Biochemist: The target is the ABC-type transport auxiliary lipoprotein component domain-containing protein from Alcaligenaceae: MKMRSAFLVLTLALAGCGVGRVGTPPSVFDLGADLRPALQLPARAPIALAYTSVPALSDSGIIWRVGDSAAPKSYATYRWASSPSDLVRQRLTERLSRQGPVLGERVNGQTPQLQVQLQQFEQVFAPDGASSQGRVVLQAVLVNGHKVLGQTRIAVQAPAPTQDAAGGVAALRQATDDAADQLAQWLATALPSAG

The starting binder is a nanobody, numbered sequentially along its chain: QVQLQESGGGLVQAGGSLRLSCAGSGRLEDFDIVAWFRQAPGKEREFVSSIDWIDDITVYRDSVKGRFTIARDNAANAVYLQMNSLKPEDTAVYYCAAFDFERGRIYWGQGTQVTVSS

The two are predicted to dock like this:
């Protein structure tokens, strides 16, 4: 029995095409619509989001690597529609907003600030090439005034349905939504009980 | 498109050694990884070892670690699997595979038989 890699290649080509003609224009991906239901978490007061990412994630390349290799690579014919930094900022804002307002800057000194850094956003292939994961890592610190209320590192992985760029995109979409949900859950525990 | 050909299999007594070779009709260094798999009768194909052409990062199945060594030779356009301290449970057809993740393609060789007698 032979696994038919041609089936995966054909599926990927059709998924990436949208143009539908000869020639190979770059396929562009984003994280799609936010269709995952919100977590059942209590409503919360407004927070300010201070968001950054590591510099490599300000580029539109779709990053992949094999195992724990220190040699990240980018797909040659696929790109993100905007940088991973921007895509993740948007999704985090959307999903966190489901429990309460997320502000771009502090309105006053009473507004807690959630500081988030996107540290990893890539597809990681197993050494045998037969599987891969979308991996997302966030560092978060919650500050109010001069006090640190808590900090956490959120590291999530989701399986890729196919071992190519489209599979990595699907896995990263799921991992991003998982990371946003974990961040929302953590935030609910790190904030003081509202009055 | 790319054709892979394994060689170097055969019959060997337990404790012996064999060296498998994988040669390609195209440049093997153009792939993301090259790997060895094996399939014993009645079993599923299983991973043995892999090598990343750029960084020379190698990975081994636990059961062969310390006994098998994967290496590449760019000048010969080949990948080798040196198999030492062979055991009867290493008996299988060994396949070379080259992976192109950019295009979602895997190229398989036809396999070479390794038989380890007790």
């Amino acid at each position: 029995m032979k696994m038919r890699s041609a089936f995966l290649v054909l599926t990927l080509a059709l998924a990436g095409c949208g143009v539908g003609r000869v020639g190979t224009p770059p396929s562009v991906f984003d994280l799609g619509a936010d269709l995952r239901p919100a977590l059942q978490l209590p409503a919360r007061a407004p927070i300010a989001l201070a968001y950054t990412s590591v510099p490599a994630l300000s580029d539109s390349g779709i990053i992949w690597r094999v195992g724990d290799s220190a040699a990240p690579k980018s797909y040659a014919t696929y790109r993100w529609a905007s940088s991973p930094s921007d895509l993740v900022r948007q999704r985090l804002t959307e999903r966190l907003s489901r429990q309460g307002p997320v502000l771009g800057e502090r309105v006053n000194g009473q507004t807690p600030q959630l500081q988030v850094q996107l540290q990893q956003f890539e597809q990681v292939f197993a050494p045998d090439g037969a599987s891969s994961q979308g991996r997302v890592v966030l560092q978060a610190v919650l500050v109010n005034g001069h006090k640190v209320l808590g900090q956490t590192r959120i590291a999530v992985q989701a399986p890729a349905p196919t071992q190519d760029a489209a599979g990595g995109v699907a896995a990263l979409r799921q991992a991003t939504d998982d990371a946003a949900d974990q961040l929302a859950q953590w935030l609910a525990t790190a904030l003081p009980s509202a009055g | 498109q790319v054709q892979l050909q394994e060689s170097g299999g055969g019959l060997v007594q337990a404790g012996g050694s064999l060296r498998l070779s994988c040669a390609g009709s195209g440049r093997l260094e153009d792939f993301d990884i090259v790997a060895w798999f094996r399939q014993a009768p009645g079993k599923e194909r299983e991973f043995v070892s892999s090598i990343d052409w750029i960084d020379d990062i190698t990975v081994y199945r636990d059961s062969v670690k310390g006994r098998f060594t994967i290496a590449r030779d760019n000048a010969a356009n080949a990948v080798y699997l040196q198999m030492n301290s062979l055991k009867p449970e290493d008996t299988a057809v060994y396949y070379c595979a080259a992976f192109d993740f950019e295009r979602g393609r895997i190229y398989w060789g036809q396999g070479t038989q390794v038989t380890v007698s007790s």

Structural biologist: All the structures and effects on binding here are computed predictions, not measurements.

Biochemist: The first trial is D to M at position 55, in the binder's CDR2, where the aspartate only grazes target S69 and A71. Is predicted binding tightened or loosened?

Structural biologist: Loosened, by the look of it, and greatly. No reliable bound arrangement emerges. Such light contacts hardly explain that, though an acidic side chain may suit the neighborhood of target K73.

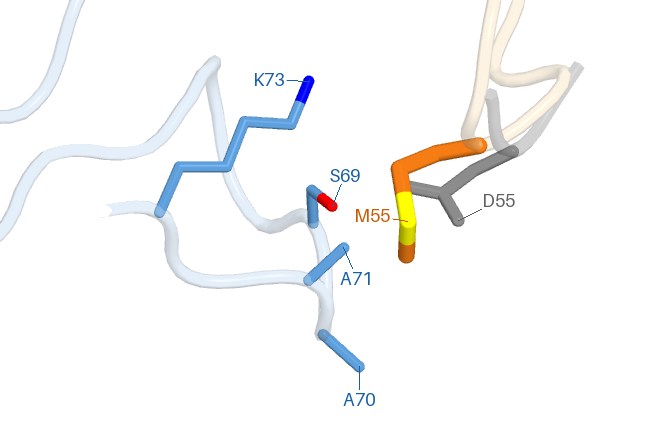
D to M at position 55, overlaid on the earlier pose near target S69, A71 and K73, with the old side chain gray, the new one orange and target residues blue. Here and below, any dashes link polar atoms that lie close in one sampled model; the description keeps to bonds found in a majority of the models.

Biochemist: Next is F to D at position 99, in CDR3. The ring rests against target D128 and G129. How would you describe the predicted impact?

Structural biologist: Strongly negative, most likely. The model cannot place the binder with confidence. A carboxylate beside target D128 plausibly brings like charges together.

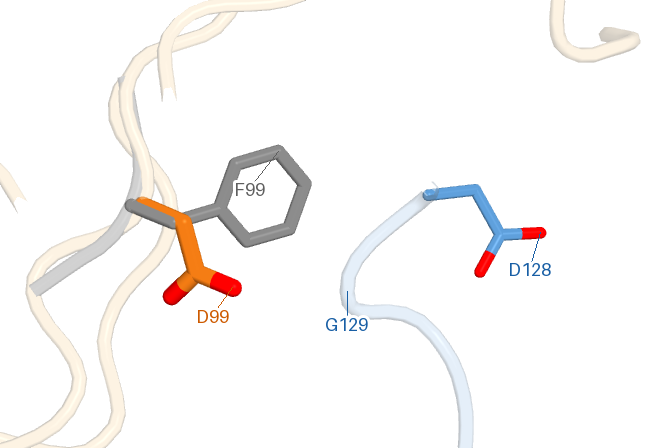
F to D at position 99, overlaid on the earlier pose beside target D128 and G129.

Biochemist: Now F to M at position 101 with E to D at position 102, both in CDR3. F101 contacts target W64, F125 and G129. E102 lies against target Y75 and A76, hydrogen bonding to T77 and the backbone of A76 and T77. Is this variant predicted to bind more strongly?

Structural biologist: No, it appears to bind far more weakly, with no dependable pose. Methionine gives up aromatic packing and aspartate has less reach, but either or both could be responsible.

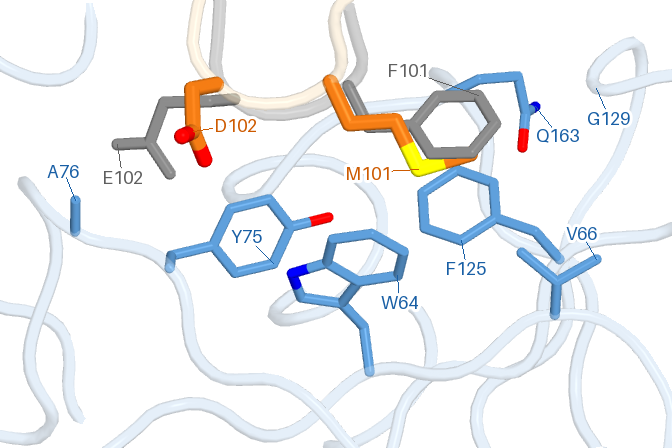
F to M at position 101 and E to D at position 102, overlaid on the earlier pose near target W64, Y75, A76 and F125.

Biochemist: Binder R103, in CDR3, makes no consistent target contact. With R to T at position 103, is modelled binding tightened or loosened?

Structural biologist: Loosened considerably, it seems, and the placement becomes uncertain. The contacts don't explain it. Perhaps arginine supports the loop's shape.

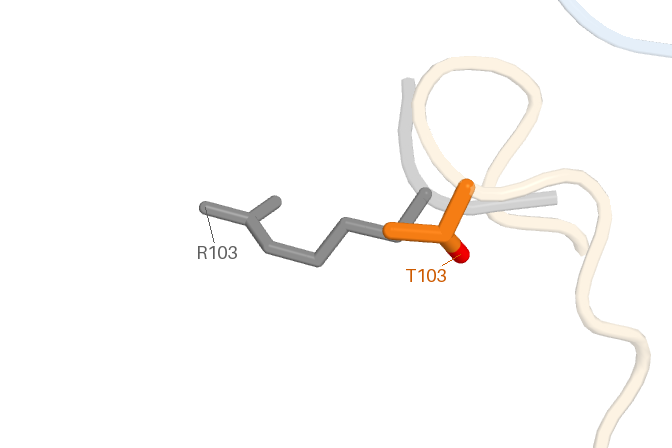
R to T at position 103, with no target residue close enough to draw.

Biochemist: In CDR1, I33 sits against target V66 and D128. What is the expected impact of I to L at position 33?

Structural biologist: Very positive, most likely, and this becomes the best design so far. Leucine only skims target V66, P127 and G129, but binder D55 now packs against target A71 and forms a salt bridge with K73. Moving the side chain's branch point may let the neighboring loop settle more favorably.

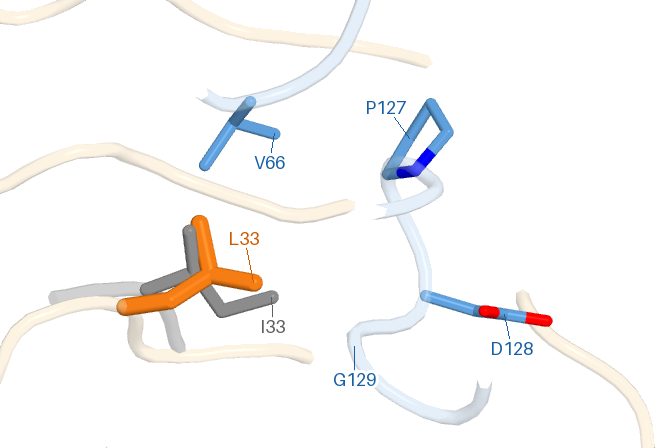
I to L at position 33, near target V66, P127, D128 and G129.

Biochemist: Keeping L33, we take F to Y at position 99, the ring against target D128 and G129. Is this variant predicted to bind more strongly?

Structural biologist: No, it appears to bind more weakly. Tyrosine keeps that packing and adds a hydrogen bond to the backbone of target D128, so the contacts don't account for the decline. The extra bond may not repay the cost of accommodating a hydroxyl.

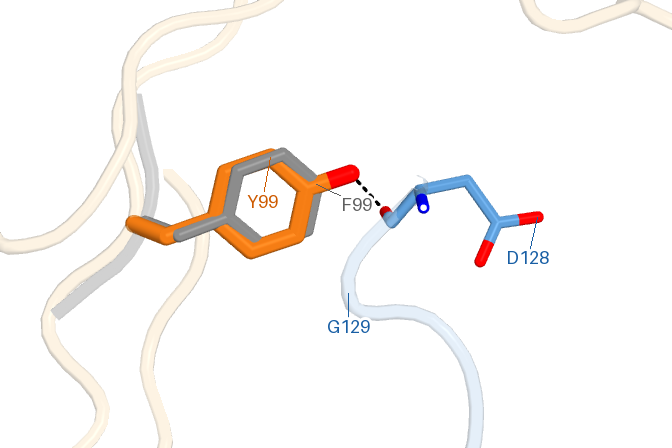
F to Y at position 99, beside target D128 and G129.

Biochemist: Binder E102 now lies along target Y75 through Y78, still hydrogen bonded to A76 and T77. Does E to S at position 102 tighten or loosen computed binding?

Structural biologist: It loosens it sharply, by the look of it, leaving no trustworthy pose. Serine is probably too short and lacks the carboxylate to engage that target loop. This lone mutation shows the glutamate matters in its own right.

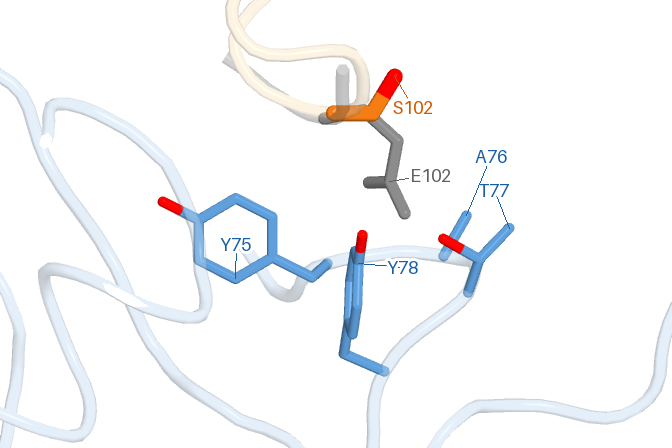
E to S at position 102, overlaid on the earlier pose by target Y75, A76, T77 and Y78.

Biochemist: Consider F to W at position 101 plus E to I at position 102. The old residues meet the target's W64, F125 and G129 patch and its Y75 to Y78 stretch, respectively. How would you describe the predicted effect?

Structural biologist: Heavily negative, most likely, with no convincing complex. Isoleucine's side chain cannot hydrogen bond, which could suffice to explain it. Tryptophan might crowd the patch, but this pair cannot tell us.

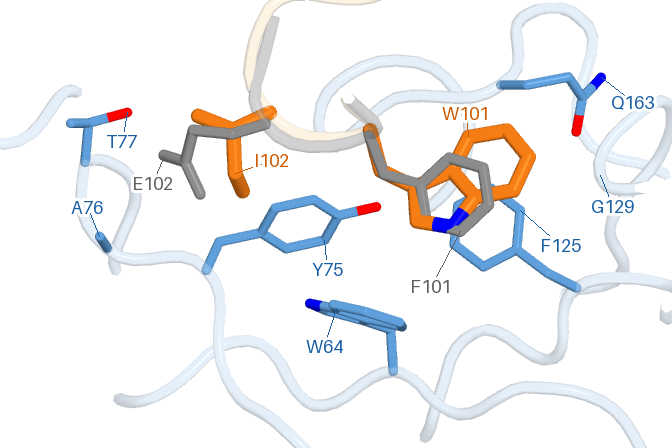
F to W at position 101 and E to I at position 102, overlaid on the earlier pose near target W64, Y75, T77 and F125.

Biochemist: In CDR2, I54 leans on target K73. With I to D at position 54, is the variant predicted to bind more strongly?

Structural biologist: No, it appears comparable, so I54 stays. The new aspartate forms a salt bridge with target K73, while binder D55 loses its own and hydrogen bonds to target S69. The lysine seems merely to exchange partners.

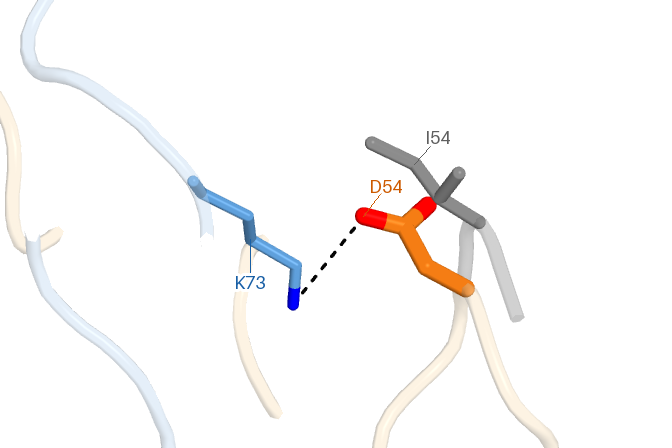
I to D at position 54, beside target K73.

Biochemist: This trial combines D to N at position 52, in CDR2, with F to L at position 101. D52 has a salt bridge to target K73, and F101 touches target W64, F125 and G129. Is predicted binding tightened or loosened?

Structural biologist: Much loosened, apparently, and the binder finds no well-supported position. Leucine may fill the aromatic patch poorly, but the neutral amide at 52 could also contribute.

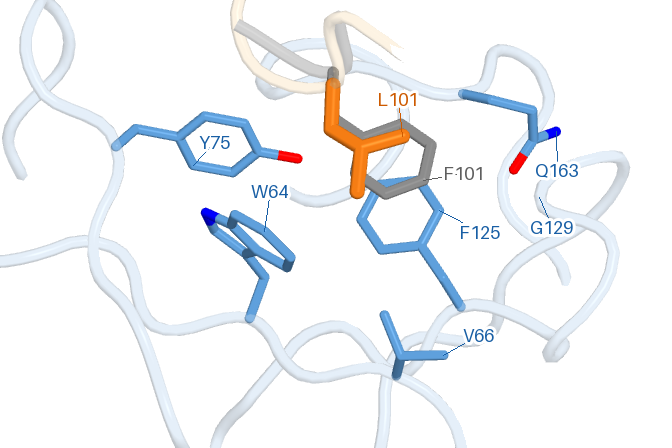
F to L at position 101, overlaid on the earlier pose near target W64, F125 and G129.

Biochemist: Binder G104, in CDR3, just brushes target Q163 and D164. What impact is expected from G to H at position 104?

Structural biologist: A large negative one, most likely. The docking is no longer reliable. There may be little room for a ring, or the loop may need a backbone shape that glycine adopts easily.

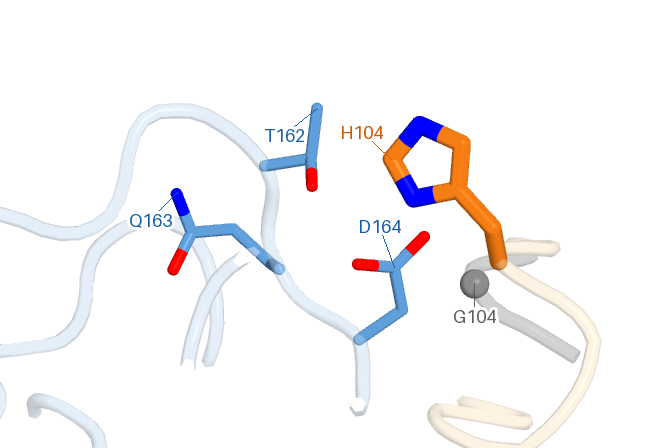
G to H at position 104, near target T162, Q163 and D164.

Biochemist: Next come D to N at position 52 and D to N at position 55 together. Both aspartates form salt bridges with target K73, and D55 also contacts target A71. Is the variant predicted to bind more strongly?

Structural biologist: No, it appears far weaker and lacks a credible pose. Asparagine preserves shape while removing charge, so electrostatics may be involved, though the two mutations can't be separated.

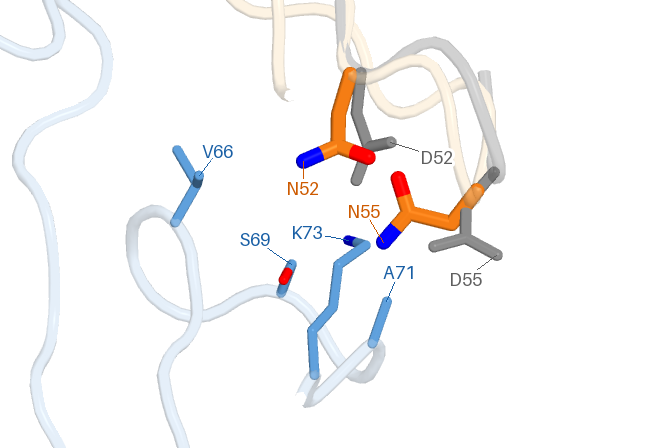
D to N at positions 52 and 55, overlaid on the earlier pose near target V66, S69, A71 and K73.

Biochemist: Binder I57, in CDR2, rests on target S69. With I to M at position 57, is modelled binding tightened or loosened?

Structural biologist: Seemingly neither, and the mutation is not kept. Methionine reaches target D68 as well as S69, while binder D55 loses its salt bridge to target K73. The changes may offset each other.

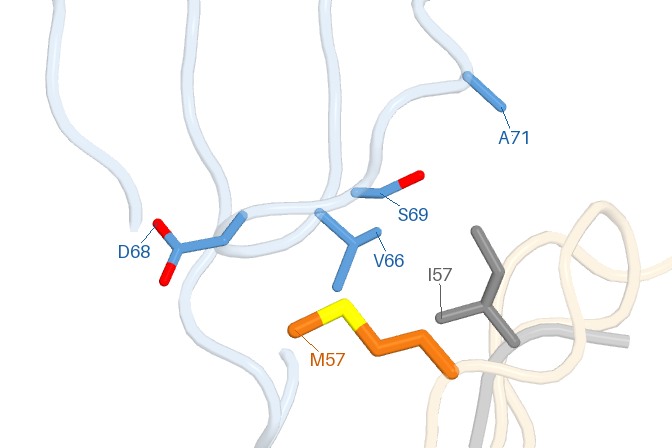
I to M at position 57, near target V66, D68 and S69.

Biochemist: And how would you describe the predicted impact of I to N at position 57, again replacing the isoleucine on target S69?

Structural biologist: Negligible, most likely, so I57 remains. Asparagine only grazes target V66 and S69. Binder D55 gains a hydrogen bond to target S69, and both D52 and D55 lose their bridges to target K73. Position 57 seems tolerant, and those bridges look individually less essential than one might assume.

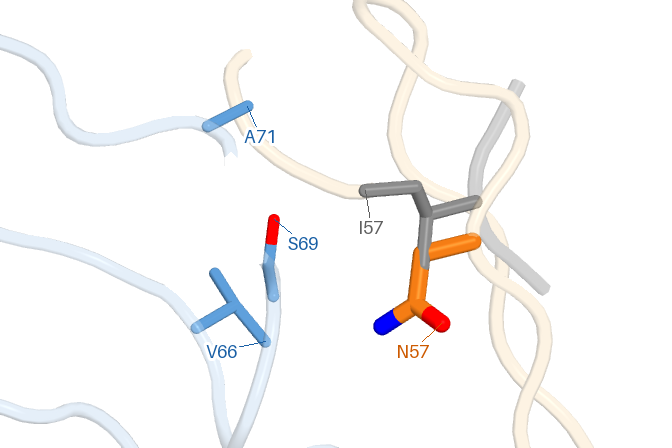
I to N at position 57, near target V66, S69 and A71.

Biochemist: Take D to L at position 52, where the aspartate pairs with target K73. Is that variant predicted to bind more strongly?

Structural biologist: Yes, it appears to, making it the best design so far. Leucine gives up the salt bridge and packs against target V66. Covering that hydrophobic side chain is probably worth more than the ion pair, and binder D55 still engages the lysine.

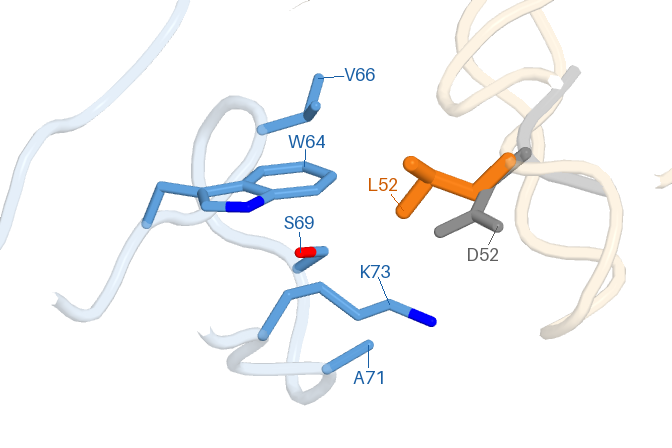
D to L at position 52, near target W64, V66 and K73.

Biochemist: The design now carries L33 and L52, the latter against target V66. Does L to V at position 52 tighten or loosen predicted binding?

Structural biologist: Loosens it, by the look of things. Valine still touches target V66, but the interface rearranges. Binder D32 gains a salt bridge to target K73, L33 meets target P127, and I54 meets target A71. Meanwhile binder D55 loses target A71 and K73, and F99 loses target D128. The shorter side chain may force a poorer seating.

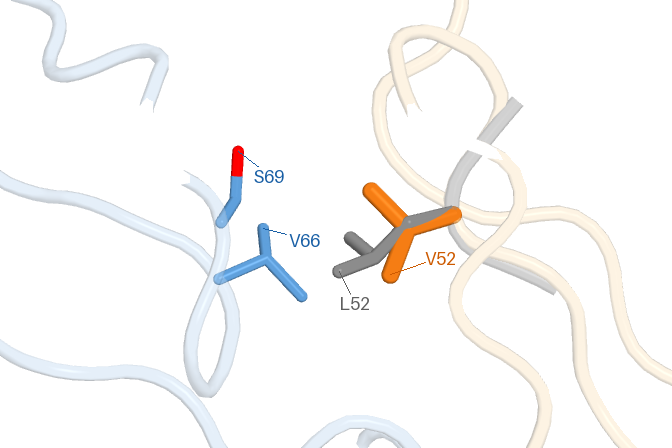
L to V at position 52, with the old binder overlaid on the new pose near target V66 and S69.

Biochemist: In CDR3, we pair F to N at position 99 with I to Q at position 106. F99 lies against target D128 and G129, while I106 has no lasting target contact. What is the expected impact?

Structural biologist: Positive, most likely, and both enter the best design so far. N99 hydrogen bonds to the backbone of target G129, and Q106 lightly touches target D128 and G129. Neutral amides may suit this polar loop, offering hydrogen bonding without negative charge, though neither mutation can be credited alone.

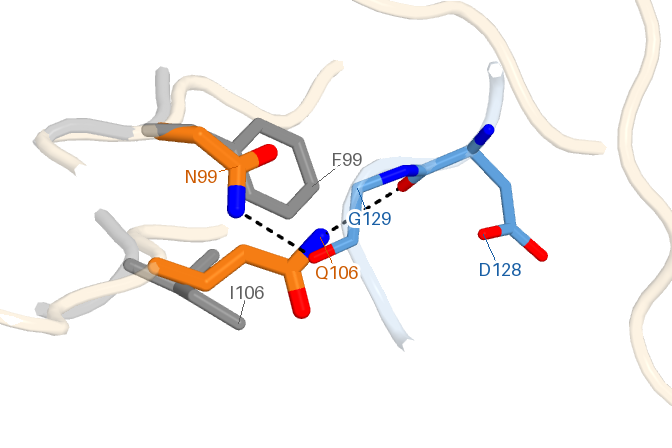
F to N at position 99 and I to Q at position 106, beside target D128 and G129.

Biochemist: On that background comes L to F at position 52, replacing the leucine against target V66. Is this variant predicted to bind more strongly?

Structural biologist: No, it appears to bind more weakly. The ring contacts target W64 and K73 as well as V66, but touching more need not mean fitting better. It may be too bulky or rigid for the space.

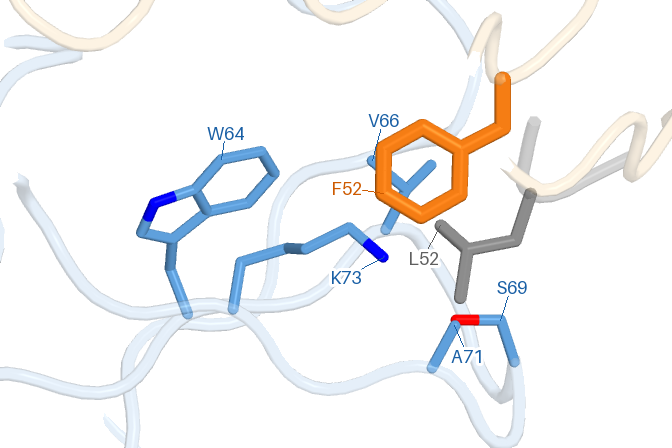
L to F at position 52, near target W64, V66 and K73.

Biochemist: Which design is best overall?

Structural biologist: The one with L33, L52, N99 and Q106, which has a confidently modelled interface and is predicted to bind far better than the start: QVQLQESGGGLVQAGGSLRLSCAGSGRLEDFDLVAWFRQAPGKEREFVSSILWIDDITVYRDSVKGRFTIARDNAANAVYLQMNSLKPEDTAVYYCAANDFERGRQYWGQGTQVTVSS

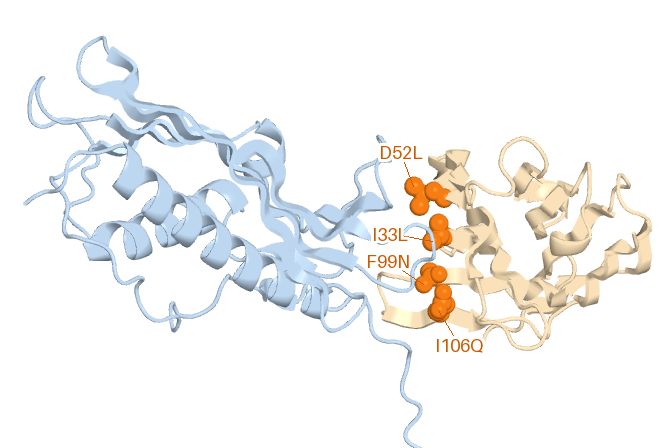
The whole final complex, with the target pale blue, the binder pale orange and side chains that differ from the start as orange spheres.

Biochemist: So what does this target want from a binder?

Structural biologist: The predictions favor a long acidic side chain, glutamate, at binder position 102, hydrogen bonding to the target's Y75 to Y78 stretch. Beside it, F101 covers target W64, F125 and G129, with binder D32 also against W64. Phenylalanine is the safe choice at 101, although it is never changed alone.

At the target's P127 to G129 loop, binder F37, F47 and V59 supply packing and S50 supplies a backbone hydrogen bond. There the predictions favor neutral, polar N99 together with Q106. Near target V66 they favor leucine at binder positions 33 and 52, with aspartate at 55 facing target K73. Positions 54 and 57 tolerate the replacements tried.

They argue against aspartate or tyrosine at binder position 99, valine or phenylalanine at 52, and shortening E102. They also caution against replacing D55, R103 or G104, since a residue that hardly touches the target can still matter greatly to predicted binding.